Researcher: The target is an MPN domain-containing protein, or one domain of it: MTLPRHIPVRIREDLVKLMLQIAKNAHPRECILLLRGEKKRDGIYVEEVLIPPMPIVDEYSAIFNPYLLPMDFSIIGLFHSHPSGDLHPSIEDLNHFYGMIMMIAAYPYESEADIAVFNSKGEKLQLYVL

The starting design is a nanobody: QVQLQESGGGLVQPGGSLRLSCAASGSTSSINAMGWYRQDPGKGRELVALIFSDGDTYYAGSVKGRFTISRDNAKNTVYLEMSSLKPEDTAVYYCNAFRLTASGVIKKFWGQGTQVTVSS

Folding the sequences together gives this model.
């Protein structure tokens, strides 16, 4: 399902800092995290991150095997990092879209300016850091 | 799992200093970050400071320049050095840890809190 462009995505500041730090520590390798949370009446809430089992990663791609996930319908999307510094999803990223949202962080992973969230069409959503 | 024990809270005059300690025990090998939050009555917990496993730190704007977070890896202990304390710093201070669990989820774990009161 494609979320409308105006739907807010909400995430606490400490989780943003944690995700950016994880991406920074993986650099120059791309990293991938699963996003746990829920859709509420006032938006999508990102509450926790999960390290996917046995991910395949390099500098330009990250994938995981969804058949290794426990049954957990609280997974609402993916986060992955772009060592290139490009804060836009590639065609390949969109082909591997999972859940309701895709979050991308881009080098240098230093601030909220280096993270963005997208729907399944690659359209940027509004991110509110709480 | 992981247990967090805060200490070092108390009553201090404005302009004074305190050092909070948070000792982590149990399953500590996969802690990604530790930090301090504070809570006023009737409000949610506010992030104060974080320290990551690589030593990088983050501070809330309201405490930057006055508070310093540090870690002693040998003791699995995190410290918050608070200086130039103001009445608005009065709160219960909670230690927190982000830990990678066996299921792969990075979860937050909390201590029981320590009271800091800044009053003349």

How does it sit?

Modeller: The structures and binding effects are plausible, but all are computed rather than measured. With each chain numbered sequentially, the binder's framework and CDR2 cover the target helix around Asp14, Leu18 and Gln21. CDR3 also reaches this helix and pairs its backbone with target Val49 and Ile51.

Researcher: With that as the parent sequence, what's the verdict on I106V with K108R?

Modeller: Unfavorable: much weaker predicted binding. In CDR3, Ile106 rests against target Leu18 and Val49, while Lys108 forms a salt bridge with target Asp14. Both mutations are conservative, yet the mutant has no reliable pose, and this pair cannot show which is responsible. The parent sequence stays, as it does after any loss.

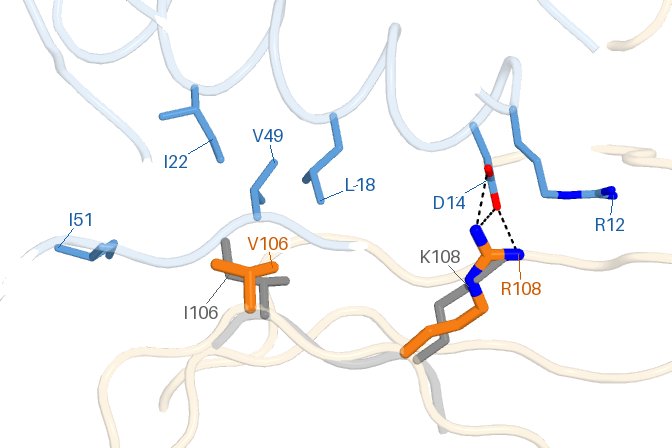
I106V and K108R near target Asp14, Leu18 and Val49, with old side chains gray, new ones orange and target residues blue. Only one of the repeated predictions is pictured each time, with dashes for its possible hydrogen bonds; a bond that most other predictions lack is treated as absent in the text.

Researcher: Is F98L with I106V worth pursuing?

Modeller: No, it is predicted to bind far worse. CDR3 residues Phe98 and Ile106 both touch target Leu18, so shrinking them may leave that hydrophobic side chain poorly covered.

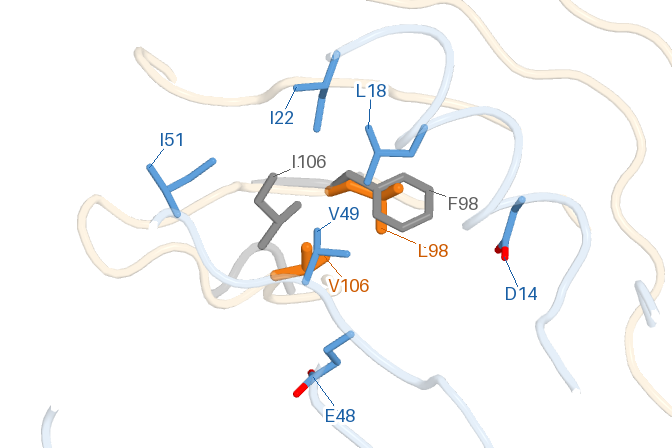
F98L and I106V overlaid on the parent pose, near target Asp14, Leu18 and Val49.

Researcher: Does N32M with F98R make a better or worse binder?

Modeller: A much worse one, as modelled. Asn32 in CDR1 only grazes target Leu18, whereas binder Phe98 lies against it. Arginine's charge probably suits that greasy spot poorly, though its effect isn't isolated.

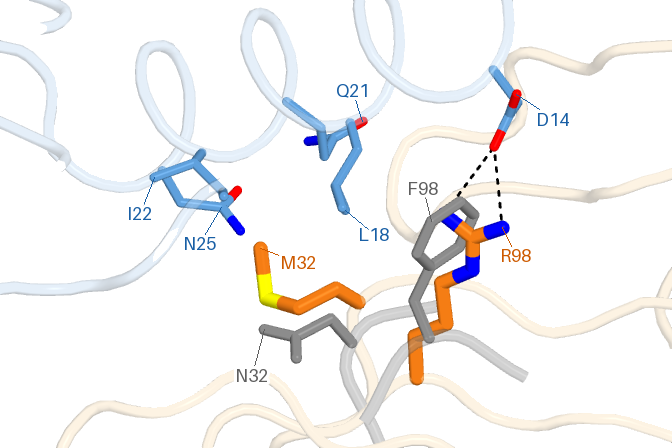
N32M and F98R near target Asp14, Leu18 and Gln21.

Researcher: Does binding get worse or better with G104S and V105N?

Modeller: Far worse, by prediction. Binder Gly104 makes a backbone hydrogen bond with target Ile51, and binder Val105 nestles against target Arg36, Glu48 and Leu50. Serine may restrict the backbone, and polar asparagine may spoil the packing.

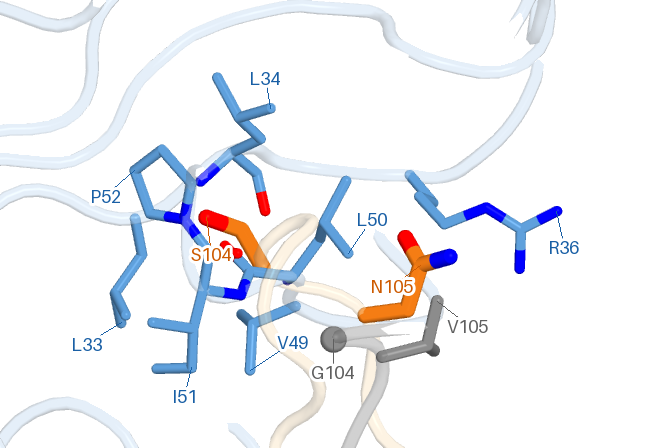
G104S and V105N overlaid on the parent pose, near target Arg36, Leu50 and Ile51.

Researcher: Would F52M with Y58E hold the target more firmly?

Modeller: No, the expected grip is much weaker. In CDR2, Phe52 covers target Lys17, Leu18 and Gln21, while Tyr58 touches Lys17 and hydrogen-bonds to target Glu13. Both rings are lost, and the new glutamate may repel Glu13.

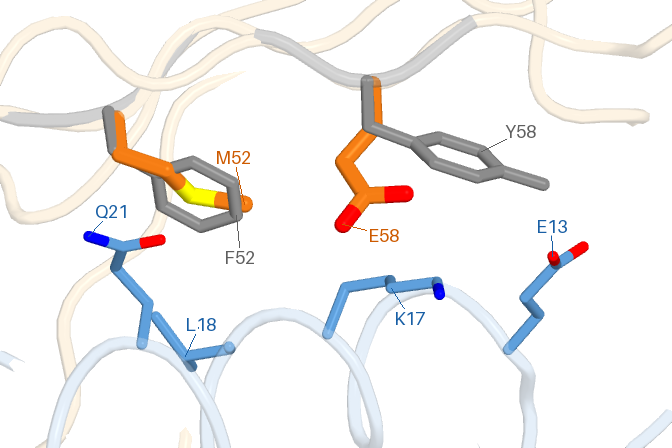
F52M and Y58E overlaid on the parent pose, near target Glu13, Lys17 and Gln21.

Researcher: What's the verdict on D54P with F98I?

Modeller: Unfavorable: computed binding falls sharply. Proline removes the CDR2 aspartate that hydrogen-bonds to target Gln21, and isoleucine replaces the ring against target Asp14 and Leu18. Either could be costly.

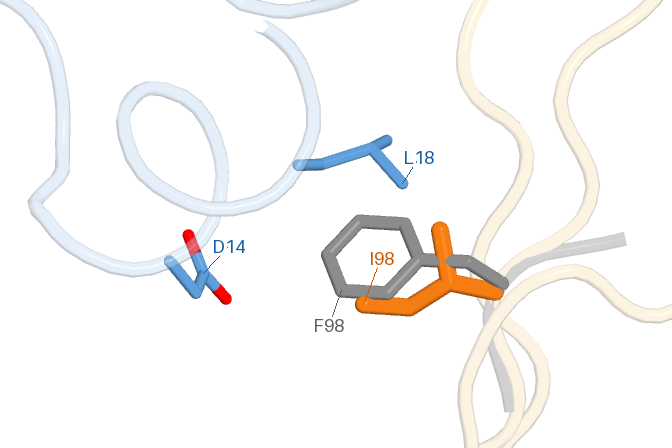
F98I overlaid on the parent pose, near target Asp14 and Leu18.

Researcher: Is I106V alone worth pursuing?

Modeller: No, predicted binding is far worse. Valine could still pair its backbone with target Val49, but it is one carbon smaller. That suggests the side chain's reach toward target Leu18 and Val49 matters.

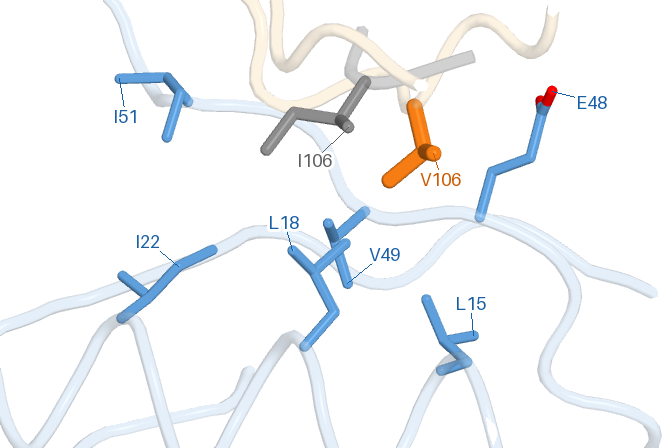
I106V overlaid on the parent pose, near target Leu18 and Val49.

Researcher: Does L50I with G104S make a better or worse binder?

Modeller: A far worse one, by prediction. Leu50 in CDR2 lies against target Asp14, where a differently branched side chain might fit badly. Both G104S mutants lose, hinting that glycine suits the pairing with target Ile51, but neither isolates it.

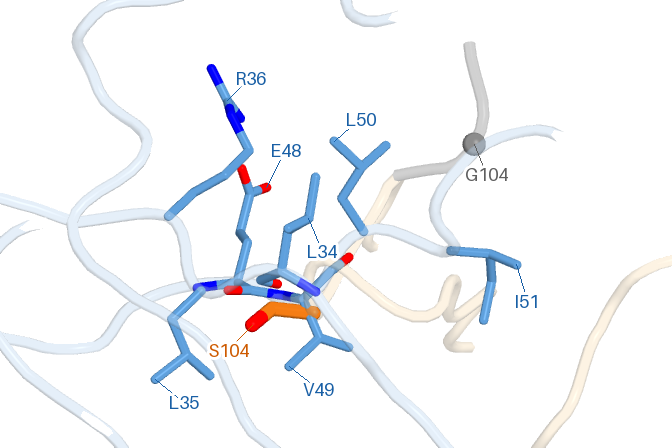
G104S overlaid on the parent pose, near target Leu50 and Ile51.

Researcher: Does binding get worse or better with Y58R and F98H?

Modeller: Much worse, as modelled. Arginine might attract target Glu13, but it removes the binder's ring from target Lys17 and brings a like charge. Histidine offers target Leu18 a smaller, more polar partner. Their separate effects are unknown.

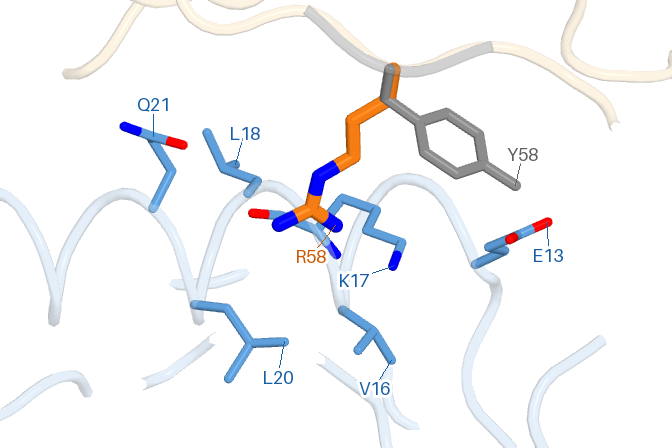
Y58R overlaid on the parent pose, near target Glu13 and Lys17.

Researcher: Would F98L alone hold more firmly?

Modeller: No, far less firmly in the prediction. Leucine is still hydrophobic, so the surface at target Asp14 and Leu18 seems to need phenylalanine's size or flat shape too.

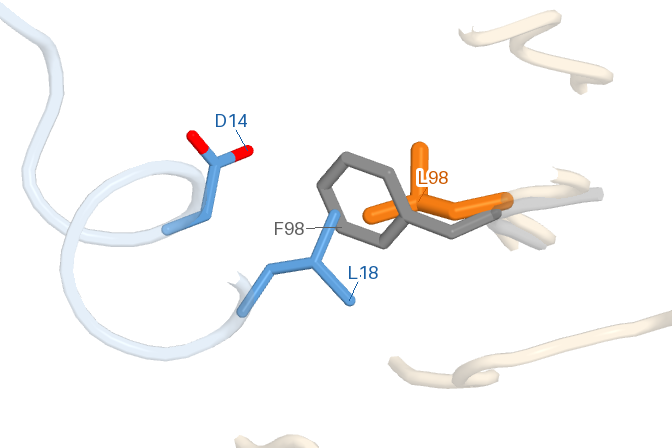
F98L overlaid on the parent pose, near target Asp14 and Leu18.

Researcher: What's the verdict on F98Y?

Modeller: Unfavorable: much weaker expected binding. The ring survives, but its added hydroxyl may be crowded, or buried without a partner, near target Asp14 and Leu18. With no dependable pose, that remains an inference.

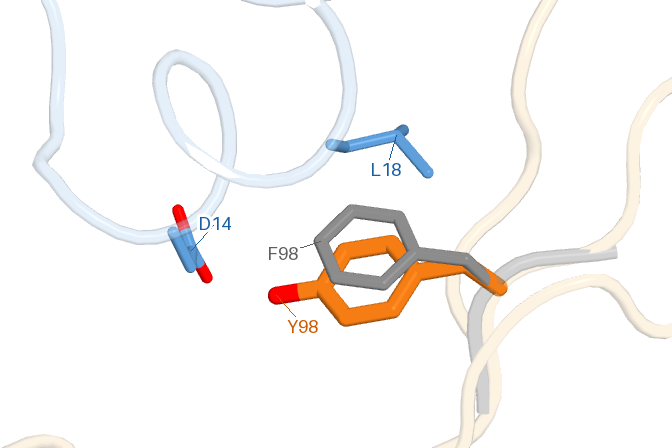
F98Y overlaid on the parent pose, near target Asp14 and Leu18.

Researcher: Is K108S worth pursuing?

Modeller: No, it is modelled to bind far worse. Serine removes a like charge near target Arg12, but also the salt bridge with target Asp14. The attraction apparently outweighs the repulsion.

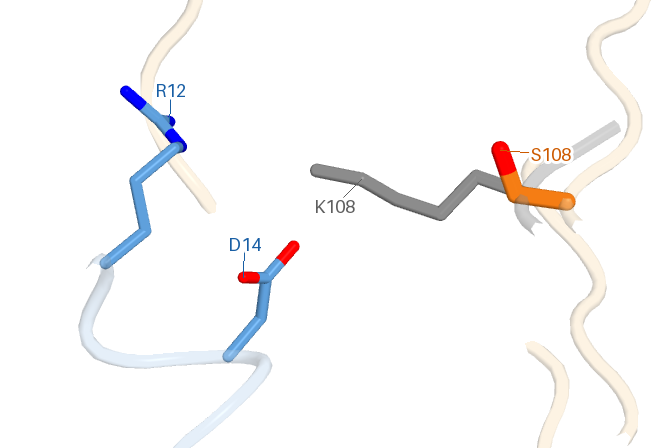
K108S overlaid on the parent pose, near target Arg12 and Asp14.

Researcher: Does A102S with K108R make a better or worse binder?

Modeller: A better one, by prediction, and it becomes the parent sequence. Binder Arg108, still near target Arg12, keeps the Asp14 salt bridge and adds a hydrogen bond to the backbone of target Glu47. Binder Leu50 now also touches target Lys17, and binder Phe98 reaches target Leu15. CDR3 position 102 has no lasting contact before or after. Arginine, able to serve several hydrogen-bond partners, is the likelier contributor, but neither mutation is isolated.

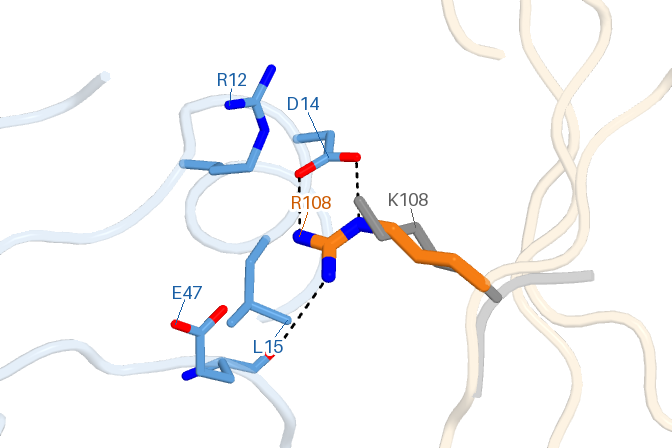
K108R near target Arg12, Asp14 and Glu47.

Researcher: On this parent sequence, does binding get worse or better with I106V?

Modeller: Far worse again, as computed. The new contacts apparently cannot make up for a shorter side chain against target Leu18 and Val49.

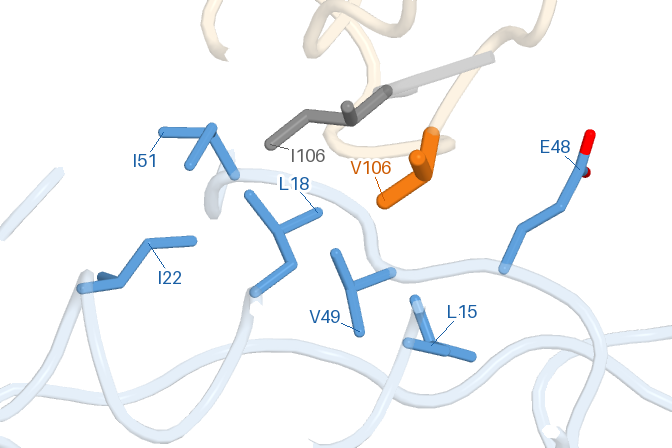
I106V overlaid on the parent pose, near target Leu15, Leu18 and Val49.

Researcher: Would F98L hold more firmly now?

Modeller: No, the predicted hold is much weaker. Binder Phe98 now spans target Asp14, Leu15 and Leu18, a patch that leucine probably cannot fill.

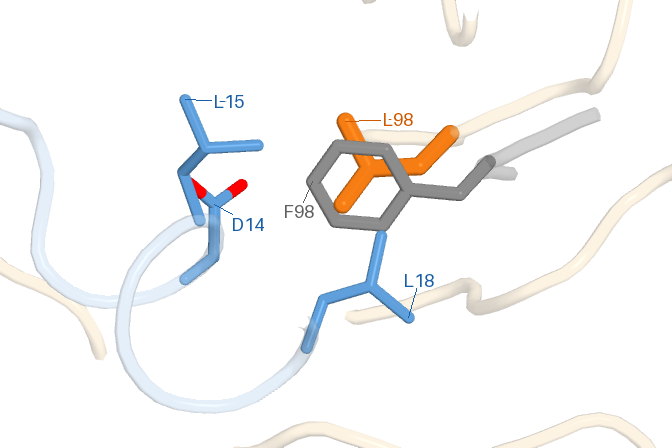
F98L near target Asp14, Leu15 and Leu18.

Researcher: What's the verdict on F52W with N96D?

Modeller: Unfavorable: far weaker modelled binding. Tryptophan may be too bulky against target Lys17, Leu18 and Gln21. Asn96 in CDR3 just brushes target Asp14, so aspartate there could bring two negative charges together.

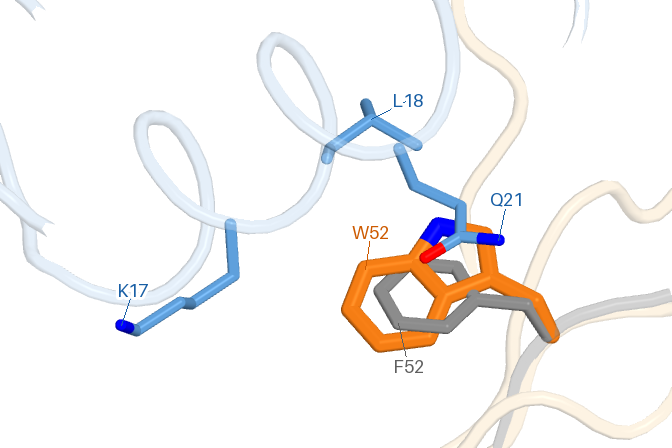
F52W overlaid on the parent pose, near target Lys17, Leu18 and Gln21.

Researcher: Is N96D with F98Y worth pursuing?

Modeller: No, expected binding is much worse. Both positions lie near target Asp14. F98Y alone already loses heavily on the starting design, so this says little about N96D.

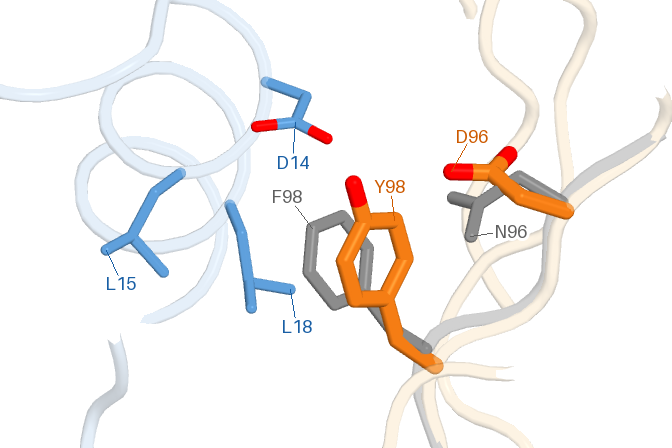
N96D and F98Y overlaid on the parent pose, near target Asp14, Leu15 and Leu18.

Researcher: Does R99K make a better or worse binder?

Modeller: A better one, as predicted, so the mutation is kept. Neither residue at this CDR3 position touches the target consistently, and the contacts don't explain the gain.

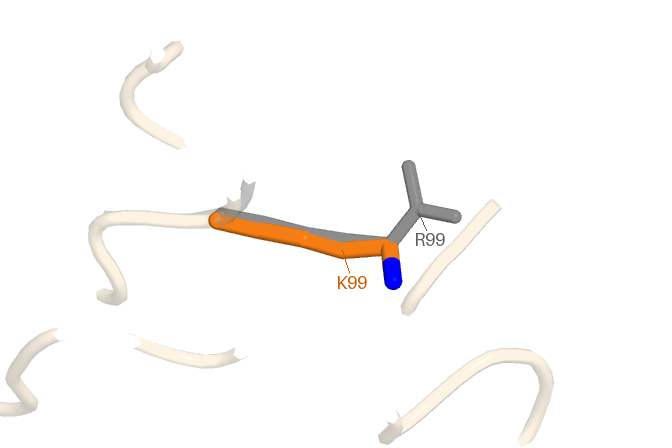
R99K, with no target residue close enough to draw.

Researcher: Which design is best overall?

Modeller: The one carrying R99K, A102S and K108R: QVQLQESGGGLVQPGGSLRLSCAASGSTSSINAMGWYRQDPGKGRELVALIFSDGDTYYAGSVKGRFTISRDNAKNTVYLEMSSLKPEDTAVYYCNAFKLTSSGVIKRFWGQGTQVTVSS

It is predicted to bind far better than the start, with a confidently modelled interface.

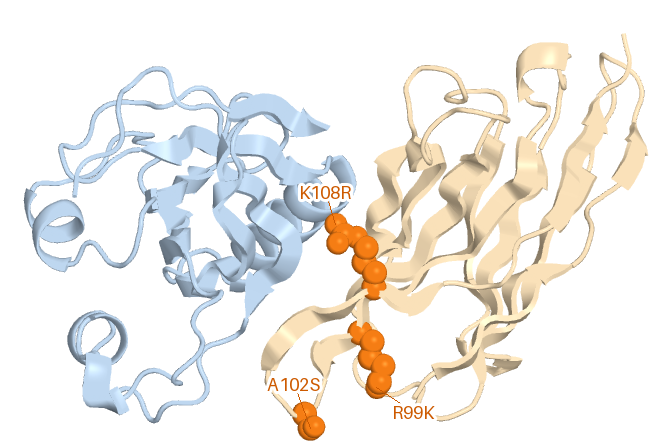
The final complex, with the target pale blue, the binder pale orange, and R99K, A102S and K108R as orange spheres.

Researcher: What does this target want from a binder?

Modeller: The predictions favor closely fitted hydrophobic side chains around target Leu18: phenylalanine at binder position 98 and isoleucine at 106. Avoid even the near substitutes F98L, F98Y and I106V. They also favor a long, positive side chain at binder 108 for target Asp14, with arginine reaching the target's Glu47 backbone as well.

On weaker evidence from paired mutations, they favor keeping binder Leu50, Phe52, Asp54 and Tyr58 along the helix, and binder Gly104 and Val105 where the backbones pair. They also suggest avoiding new negative charges beside target Glu13 and Asp14.